# Designing a minibinder for an archaeal PRC-barrel domain protein

The target is a PRC-barrel domain protein from Archaea.

Target sequence: MGKVFAGSIGDKEIVNIDGTVLGDLENIIYEVMTGKLVDLVVKPNSGLDRSKYREDGKFVLIPFSSVVAVKDYIVVDESRAMKK

Starting binder: SRFKGVKIRLLIPDPNLLSKEDQEKITSIWEKIFGEDNLSEDEIFNLLNELSKVDKKNGIPIEFAIKNIEKGYMGSEEEKKTFKKAKERFLAQ

This is the structural model for those sequences.
């Protein structure tokens, strides 16, 4: 149990459509009863205004519905990612 | 894969719904689907069948789950097409 499996943890950056880095992907929340991908759990960049997002401890939650593309980065529309 | 190593956190309404073993199976299946490049239709089909066995064992309605995740599948257009074929095959059986 003490081993860290190198390469099993993705280092996916989350970026806004304008190219601004929001943070790094930590997990994806999967709702078991519906099969929906609900949220990206994101370790925020030090410069991100966390108050604009739903939070889970030191992470922010970005709704999966705000993802517009998955390329070298996960691209989100931050206007859809922020809490209402 | 640009999405290699994605970790999945399960949102479970009742902590007793799934054993830890079954939780690990579900997360492992999804981590493989999201994390491996160029999975074949057959490989995805087999992974969906493995998921179905765990879900049915636990009373989880797999058919709705499979339909809901299609929108969220993260991959190239070719990978999305392959997933769609595997999904349609799974739902037709």

All structures and binding effects here are computed, and only experiments could confirm them.

1. Would a binder with G5T, K7F and P13V outcompete the starting design? No, it would plausibly lose by a wide margin, so the start remains the template, the best design so far. In the template, G5 sits loosely by target I9, K7 rests on I9 and pairs its backbone with target I28, and P13 meets target M33. The variant has no reliable bound structure. Replacing a loop glycine and a loop proline may disturb the binder's strand from both ends.

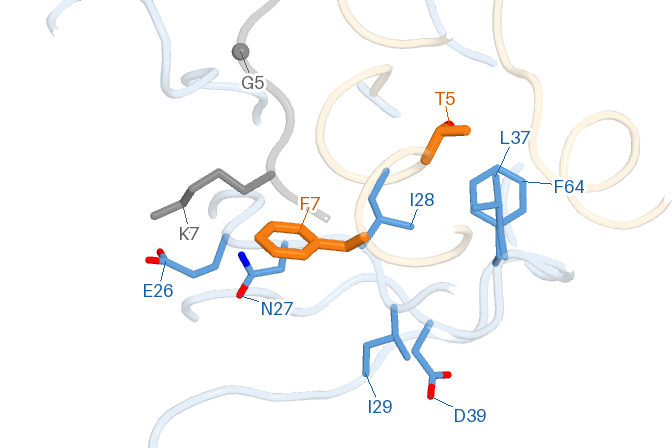
K7F and G5T on the template's pose near target E26, N27 and I28, with old side chains gray, new ones orange and target residues blue. Here and below, any dashes link polar atoms that lie close in one sampled model; the text follows the consensus of the predictions, so the two can differ.

2. Do I8L, L11M and I26Y reduce the binder's affinity? Yes, predicted affinity drops sharply. The template's strand has I8 grazing target I28 and Y30, and L11 making backbone hydrogen bonds with target Y30 and V32. In the first helix, I26 lies against target Y30. A tyrosine there might crowd that ring, but the variant cannot be placed well enough to tell.

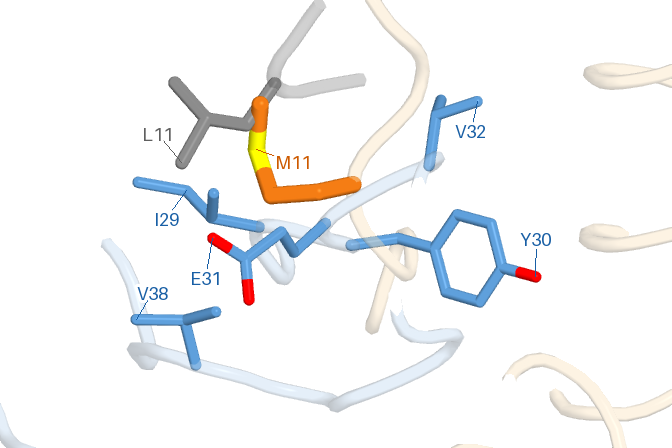
L11M overlaid on the template's pose, beside target Y30, E31 and V32.

3. Could R2H, K7N and L10Y weaken the interaction? Yes, they likely weaken it greatly, and no dependable binding position emerges. The template's R2 reaches from a loop to hydrogen-bond with the backbone of target K71. On the strand, K7 touches target I9 and L10 nestles against target Y30 and V32. Shorter side chains at 2 and 7 may fall short of their partners, while tyrosine may overfill the leucine's space.

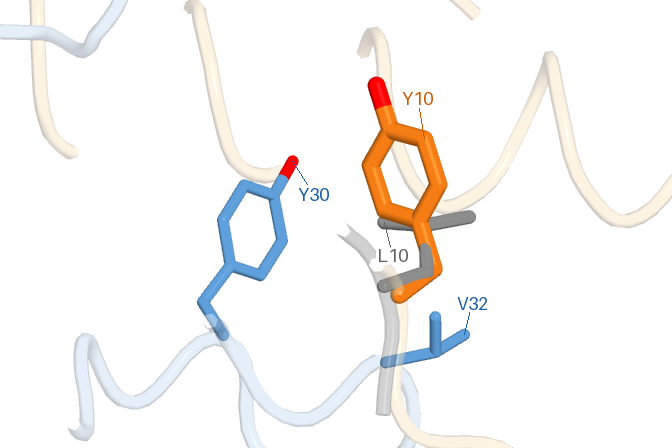
L10Y beside target Y30 and V32.

4. Would the P13I, G59Y and N68T variant beat the template? No, it is predicted to lose heavily. Binder loop residues P13 and G59 lie by target M33, the glycine only just in reach. From the third helix, N68 hydrogen-bonds to the backbone of target T34 and leans on K36. The new arrangement is uncertain, but threonine may be too short for that bond, and tyrosine may strain a loop shaped around glycine.

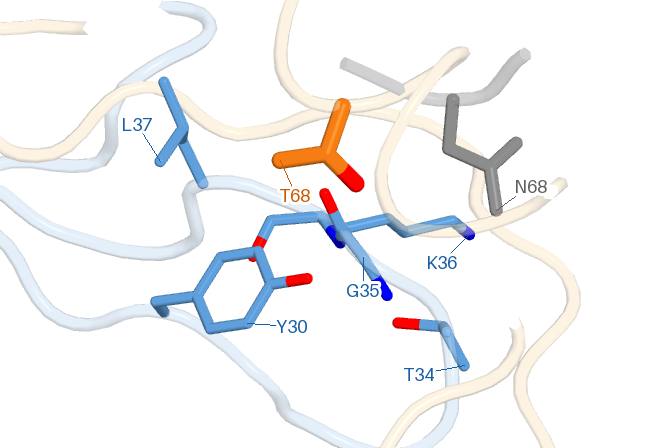
N68T on the template's pose, near target T34, G35 and K36.

5. Do I26M, F34M and N68M lower affinity for the target? Yes, computed affinity falls, and the variant finds no convincing fit. In the template, I26 and F34 extend from the first helix to target Y30 and L37, respectively. Methionine keeps these sites hydrophobic but is more flexible, and at 68 it cannot donate asparagine's hydrogen bond to target T34. Either effect could contribute.

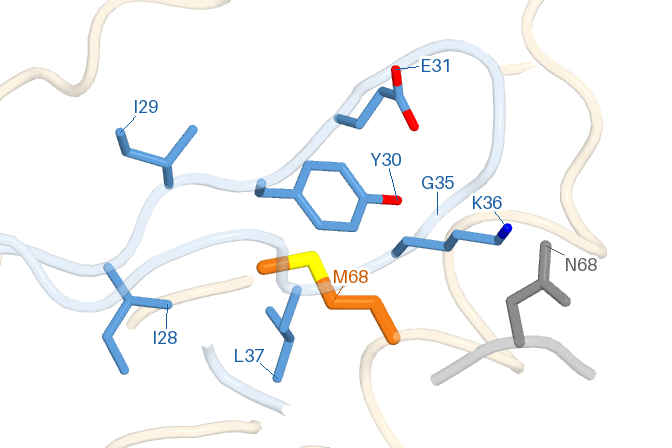
N68M superimposed on the template's pose, with target Y30, G35, K36 and L37.

6. Could F3I and I26V loosen the binder's hold? Yes, binding is expected to weaken. The template's loop residue F3 lies among target K12, I28, V70 and I74, while I26 meets target Y30. Both mutations shrink a hydrophobic side chain and may leave those surfaces less well covered, though the modelled complex is too uncertain to show it.

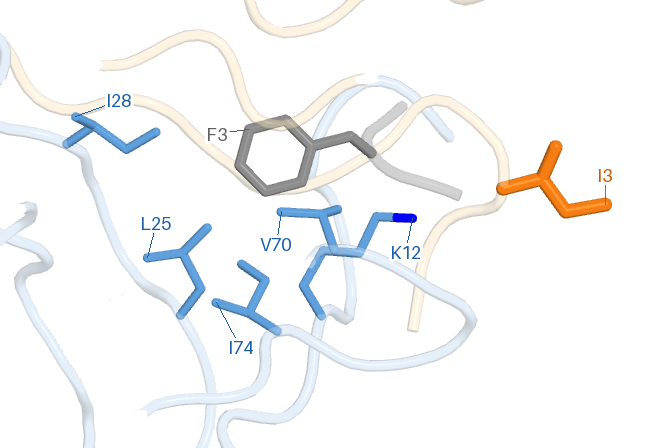
F3I on the template's pose, among target K12, I28, V70 and I74.

7. Would V6W with G59V outcompete the template? No, the pair would plausibly fall far behind. Binder V6 sits in a loop against target I28, and G59 skims target M33. Tryptophan needs much more room than valine, and valine tolerates fewer backbone shapes than glycine. Crowding or loop strain may explain why no clear binding position is found.

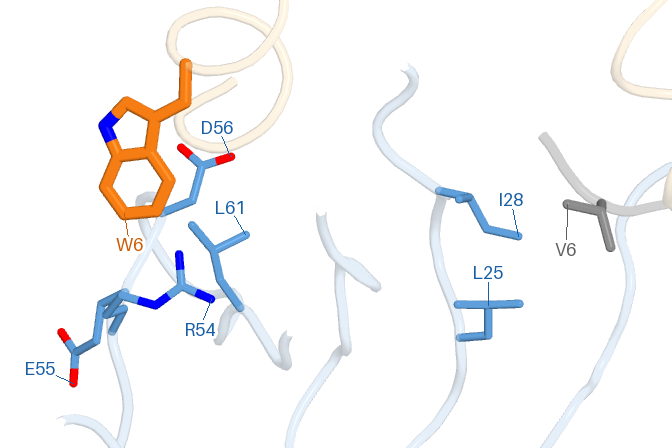
V6W overlaid on the template's pose, near target L25, I28 and D56.

8. Do F3W, I26F and W30L reduce affinity? No, they raise predicted affinity greatly, and this variant becomes the template. W3 gives up target K12 but keeps I28, V70 and I74 and adds L40, F64 and V67, a broad hydrophobic patch. In the first helix, F26 reaches target V32 as well as Y30, and the smaller L30 still touches Y30. Elsewhere, binder F34 gains target Y30 and binder I69 forms a backbone hydrogen bond with target G35, while binder L18 leaves target V32. The helix may fit better around the tyrosine, but no single mutation can take the credit.

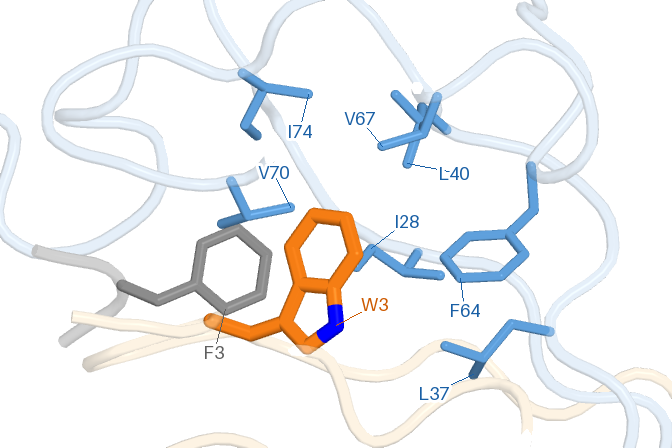
F3W among target I28, L40, F64, V67, V70 and I74.

9. Could W3F, L30P and K71E weaken the interaction? Yes, severely, according to the prediction, which offers no reliable complex. W3F shrinks the ring on the target's hydrophobic patch, and K71E reverses a charge in the third helix at the fringe of target F64. L30P is a natural suspect, since proline lacks the backbone hydrogen that helices rely on and could distort the segment facing target Y30.

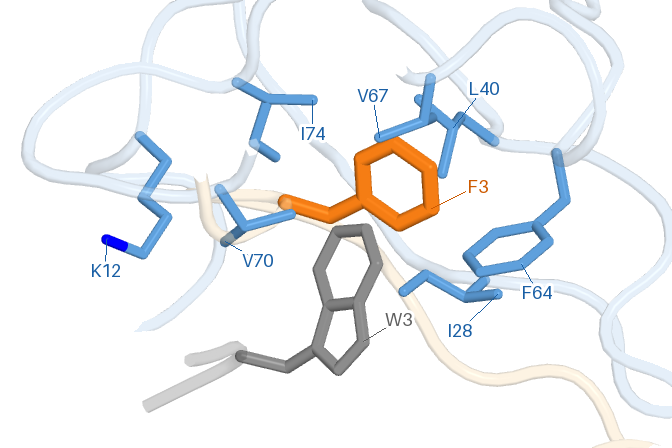
W3F on the template's pose, with target I28, L40, F64 and V70.

10. Would a binder carrying L11W, F64Y and I69L win out over the template? No, it would plausibly lose. W11 keeps the strand's backbone bonds but lacks leucine's contact with target I29. In the third helix, L69 keeps the backbone bond to target G35 but loses target Y30, and Y64 touches target T34 as before. Binder I12 gains target V32, apparently too little to offset the lost packing.

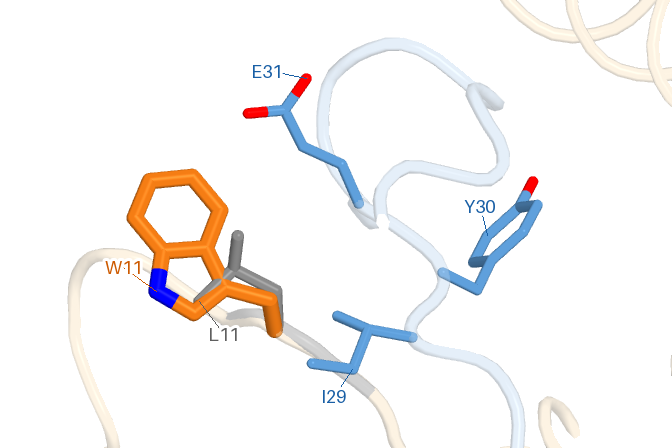
L11W beside target I29, Y30 and E31.

11. Do R9M, F26L and F34I cost the binder affinity? No, predicted affinity stays about the same, and the template is kept. M9 loses the salt bridge to target D56, but retains backbone bonds to target I28 and Y30 and touches N27 as well as I29. L26 and I34 both leave target Y30 while holding V32 and L37, respectively, and binder I69 loses its bond to target G35. The contacts do not readily explain why these losses cost so little.

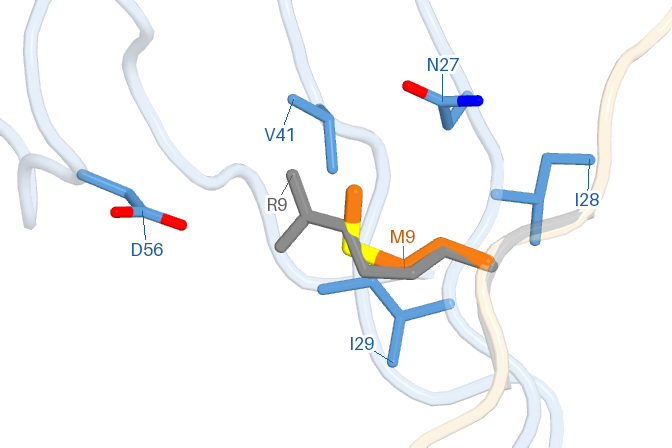
R9M near target N27, I29 and D56.

12. Could K7L and F64Q undermine binding? Yes, a large loss is predicted. The template's K7 lies along target I9 and N27 while its backbone pairs with I28, and binder F64 rests on target T34. A branched leucine may suit this partly polar spot less well than a long, flexible lysine. Without a trustworthy structure of the variant, that remains a guess.

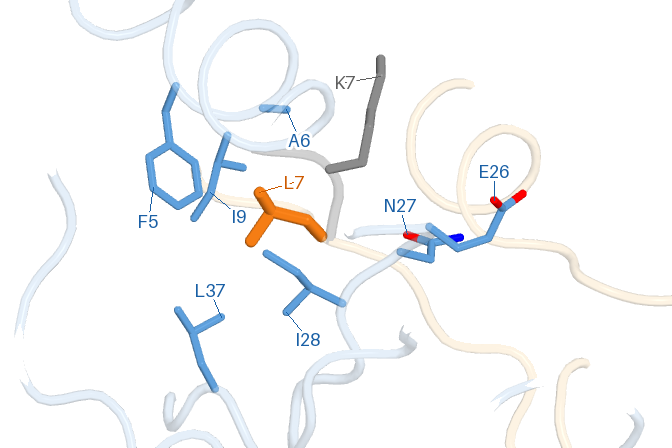
K7L beside target I9, N27 and I28.

13. Would the N46D and E78K variant outcompete the template? Plausibly not; they look evenly matched, and neither mutation is kept. The positions lie in the binder's second and fourth helices and make no lasting contact with the target before or after, which probably explains why their charges matter so little.

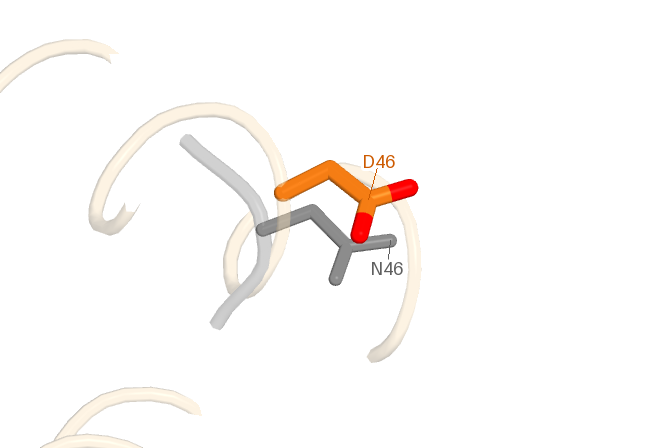
N46D, with no target residue close enough to draw.

14. Do W3F and D55Y reduce affinity for the target? No, modelled affinity rises, making this the new template. D55 has no stable partner on the target, whereas Y55 reaches from the second helix to hydrogen-bond with target Y30 and the backbone of V32, and also lies against V32. F3 keeps target I28, F64, V70 and I74 but releases L40 and V67. Binder F26, I60 and I69 also lose their respective links to target Y30, V32 and G35. Tyrosine's ring and hydroxyl suit a site offering both hydrophobic surface and polar partners, and may outweigh those losses, though D55Y is not tested alone.

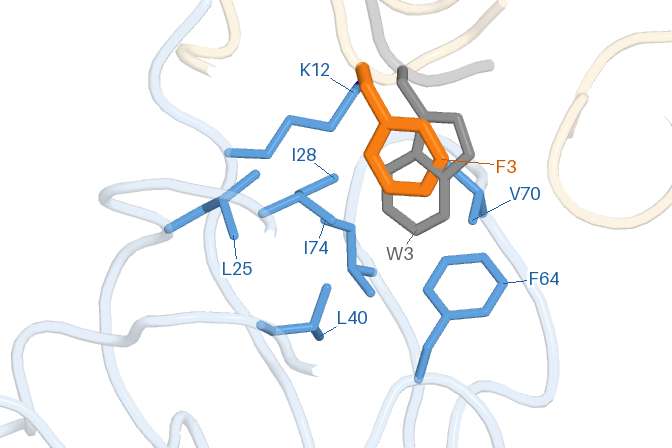
W3F among target I28, F64, V70 and I74.

15. Could I8R, L11D and I69V weaken the interaction? Yes, they likely weaken it drastically, leaving no credible bound arrangement. The template's I8 lies at the edge of target I28 and Y30, L11 covers target I29 and E31, and I69 touches target Y30. Two hydrophobic strand positions become charged, and D11 may be repelled by target E31. The shorter V69 could also sacrifice packing.

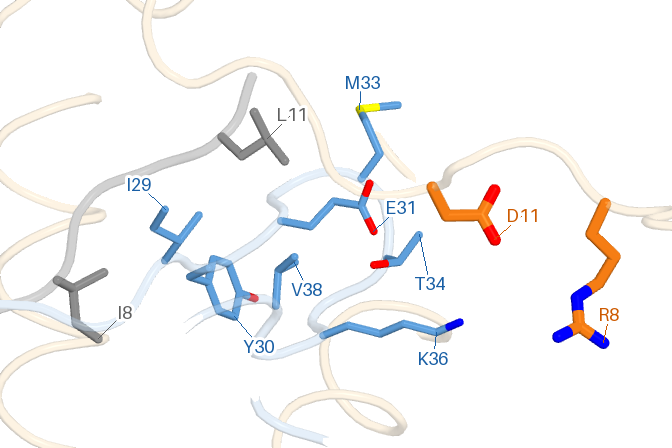
L11D and I8R on the template's pose, near target I29, Y30 and E31.

16. Would G5Q, F34W and I60T give the binder an edge over the template? No, it is expected to fare far worse, and its placement is unresolved. Binder G5 brushes target G10, F34 sits against target Y30 and L37, and loop residue I60 meets target M33. Tryptophan may be too bulky, threonine too polar, or glutamine too restrictive for the loop.

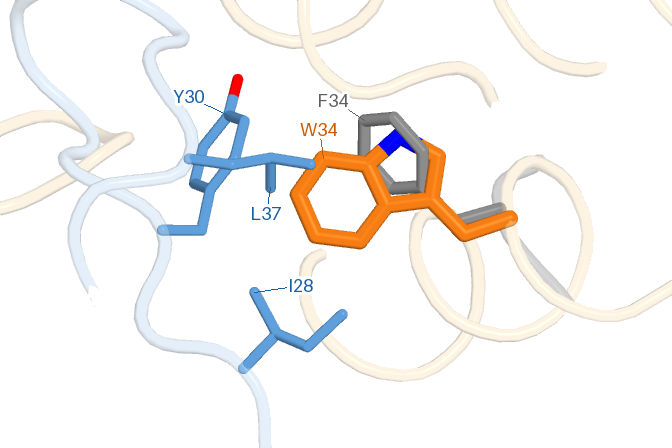
F34W overlaid on the template's pose, beside target I28, Y30 and L37.

17. Do R9P, L17Q and G72R lower affinity? Yes, computed affinity falls steeply, with no well-defined complex. Binder L17, in a loop, only grazes target M33, as G72 in the third helix does target L37 and F64. R9, however, pairs its backbone with target I28 and Y30. The methionine variant in trial 11 keeps that pairing and manages without the salt bridge, so proline's inability to donate a backbone hydrogen bond is a likely cause.

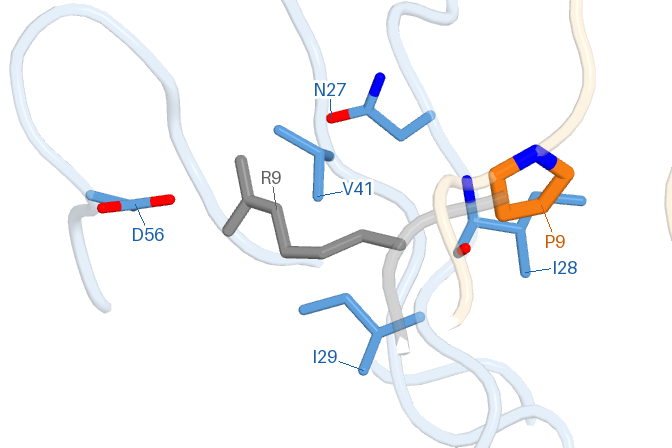
R9P on the template's pose, near target I28, I29 and D56.

18. Could G5Y and V6I weaken the binder's grip? Yes, the predicted loss is large, and the variant cannot be positioned reliably. The template's G5 is just within reach of target G10, and V6 rests on target I28. All three variants that replace G5 do very poorly, suggesting that this loop needs glycine's flexibility, although each carries other mutations too.

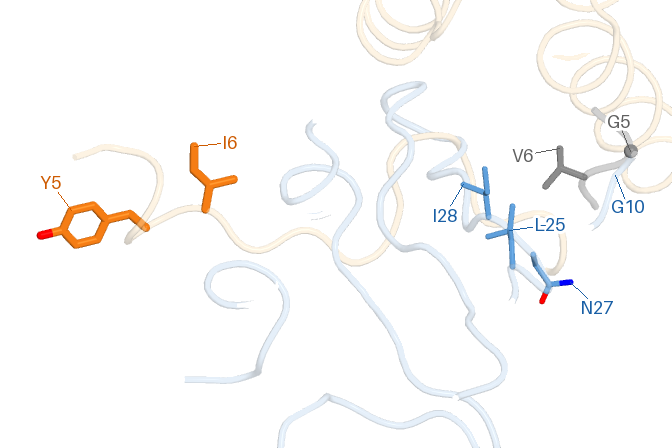
V6I and G5Y superimposed on the template's pose, with target G10, N27 and I28.

19. Would the P13K, F26I and F64Q variant outcompete the template? Yes, plausibly it would, and it becomes the template. K13 gives up proline's contact with target M33, I26 leaves target V32 and only skims Y30, and Q64 eases away from target T34. Binder F34 loses target Y30, while binder I12 gains target V32. These changes, mostly losses, do not explain the improvement. F64Q is tolerable here, which casts more suspicion on K7L in trial 12.

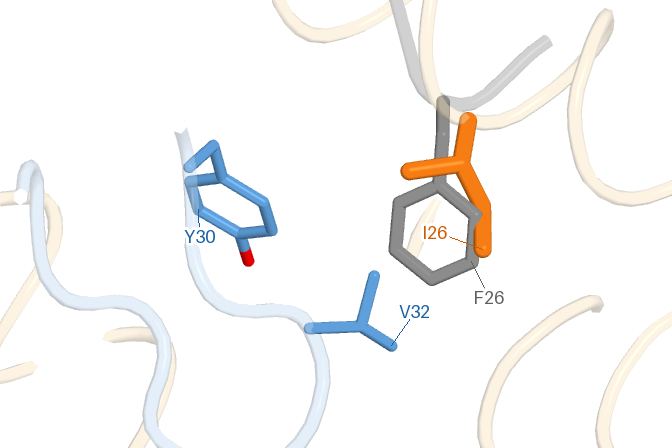
F26I beside target Y30 and V32.

The design from trial 19 is the best overall and is predicted to bind far better than the start. It carries P13K, W30L, D55Y and F64Q, with positions 3 and 26 back at their starting residues.

Final binder: SRFKGVKIRLLIKDPNLLSKEDQEKITSILEKIFGEDNLSEDEIFNLLNELSKVYKKNGIPIEQAIKNIEKGYMGSEEEKKTFKKAKERFLAQ

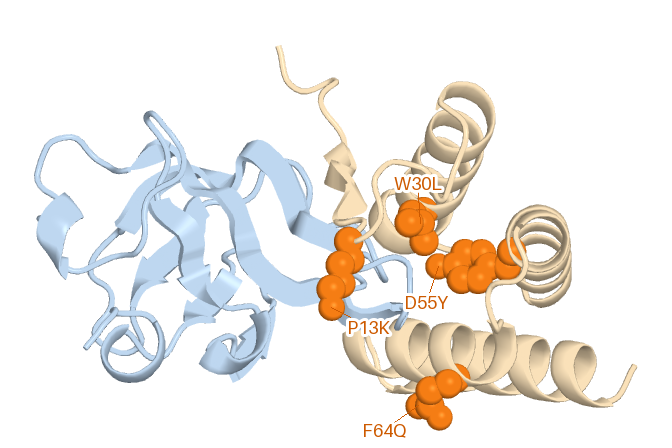
The final complex, with the target pale blue, the binder pale orange and side chains that differ from the start as orange spheres.

Above all, the predictions favor a binder strand that pairs with the target's strand. Binder K7, R9 and L11 supply backbone hydrogen bonds to target I28, Y30 and V32. Lysine appears preferable at 7, along with moderately sized hydrophobic residues at 6, 10, 11 and 12. The salt bridge from binder R9 to target D56 looks dispensable.

Around that strand, the favored designs surround target Y30 and V32, with leucine at binder position 30, isoleucine at 69 and a tyrosine at 55 that both packs and hydrogen-bonds. Binder N68 and I69 bond to the target backbone at T34 and G35. Hydrophobic binder residues complete the interface: F34 on target L37, I60 on target M33, and M74 on target F64 and V70. Every template also has an aromatic residue at 3, though it is not among the final design's firm contacts.

Because the mutations come in groups, the warnings are inferences. The predictions favor keeping glycine at 5 and 59, and avoiding proline in the pairing strand or first helix, charge at 8 and 11, and bulkier rings at 6, 10, 11 and 34.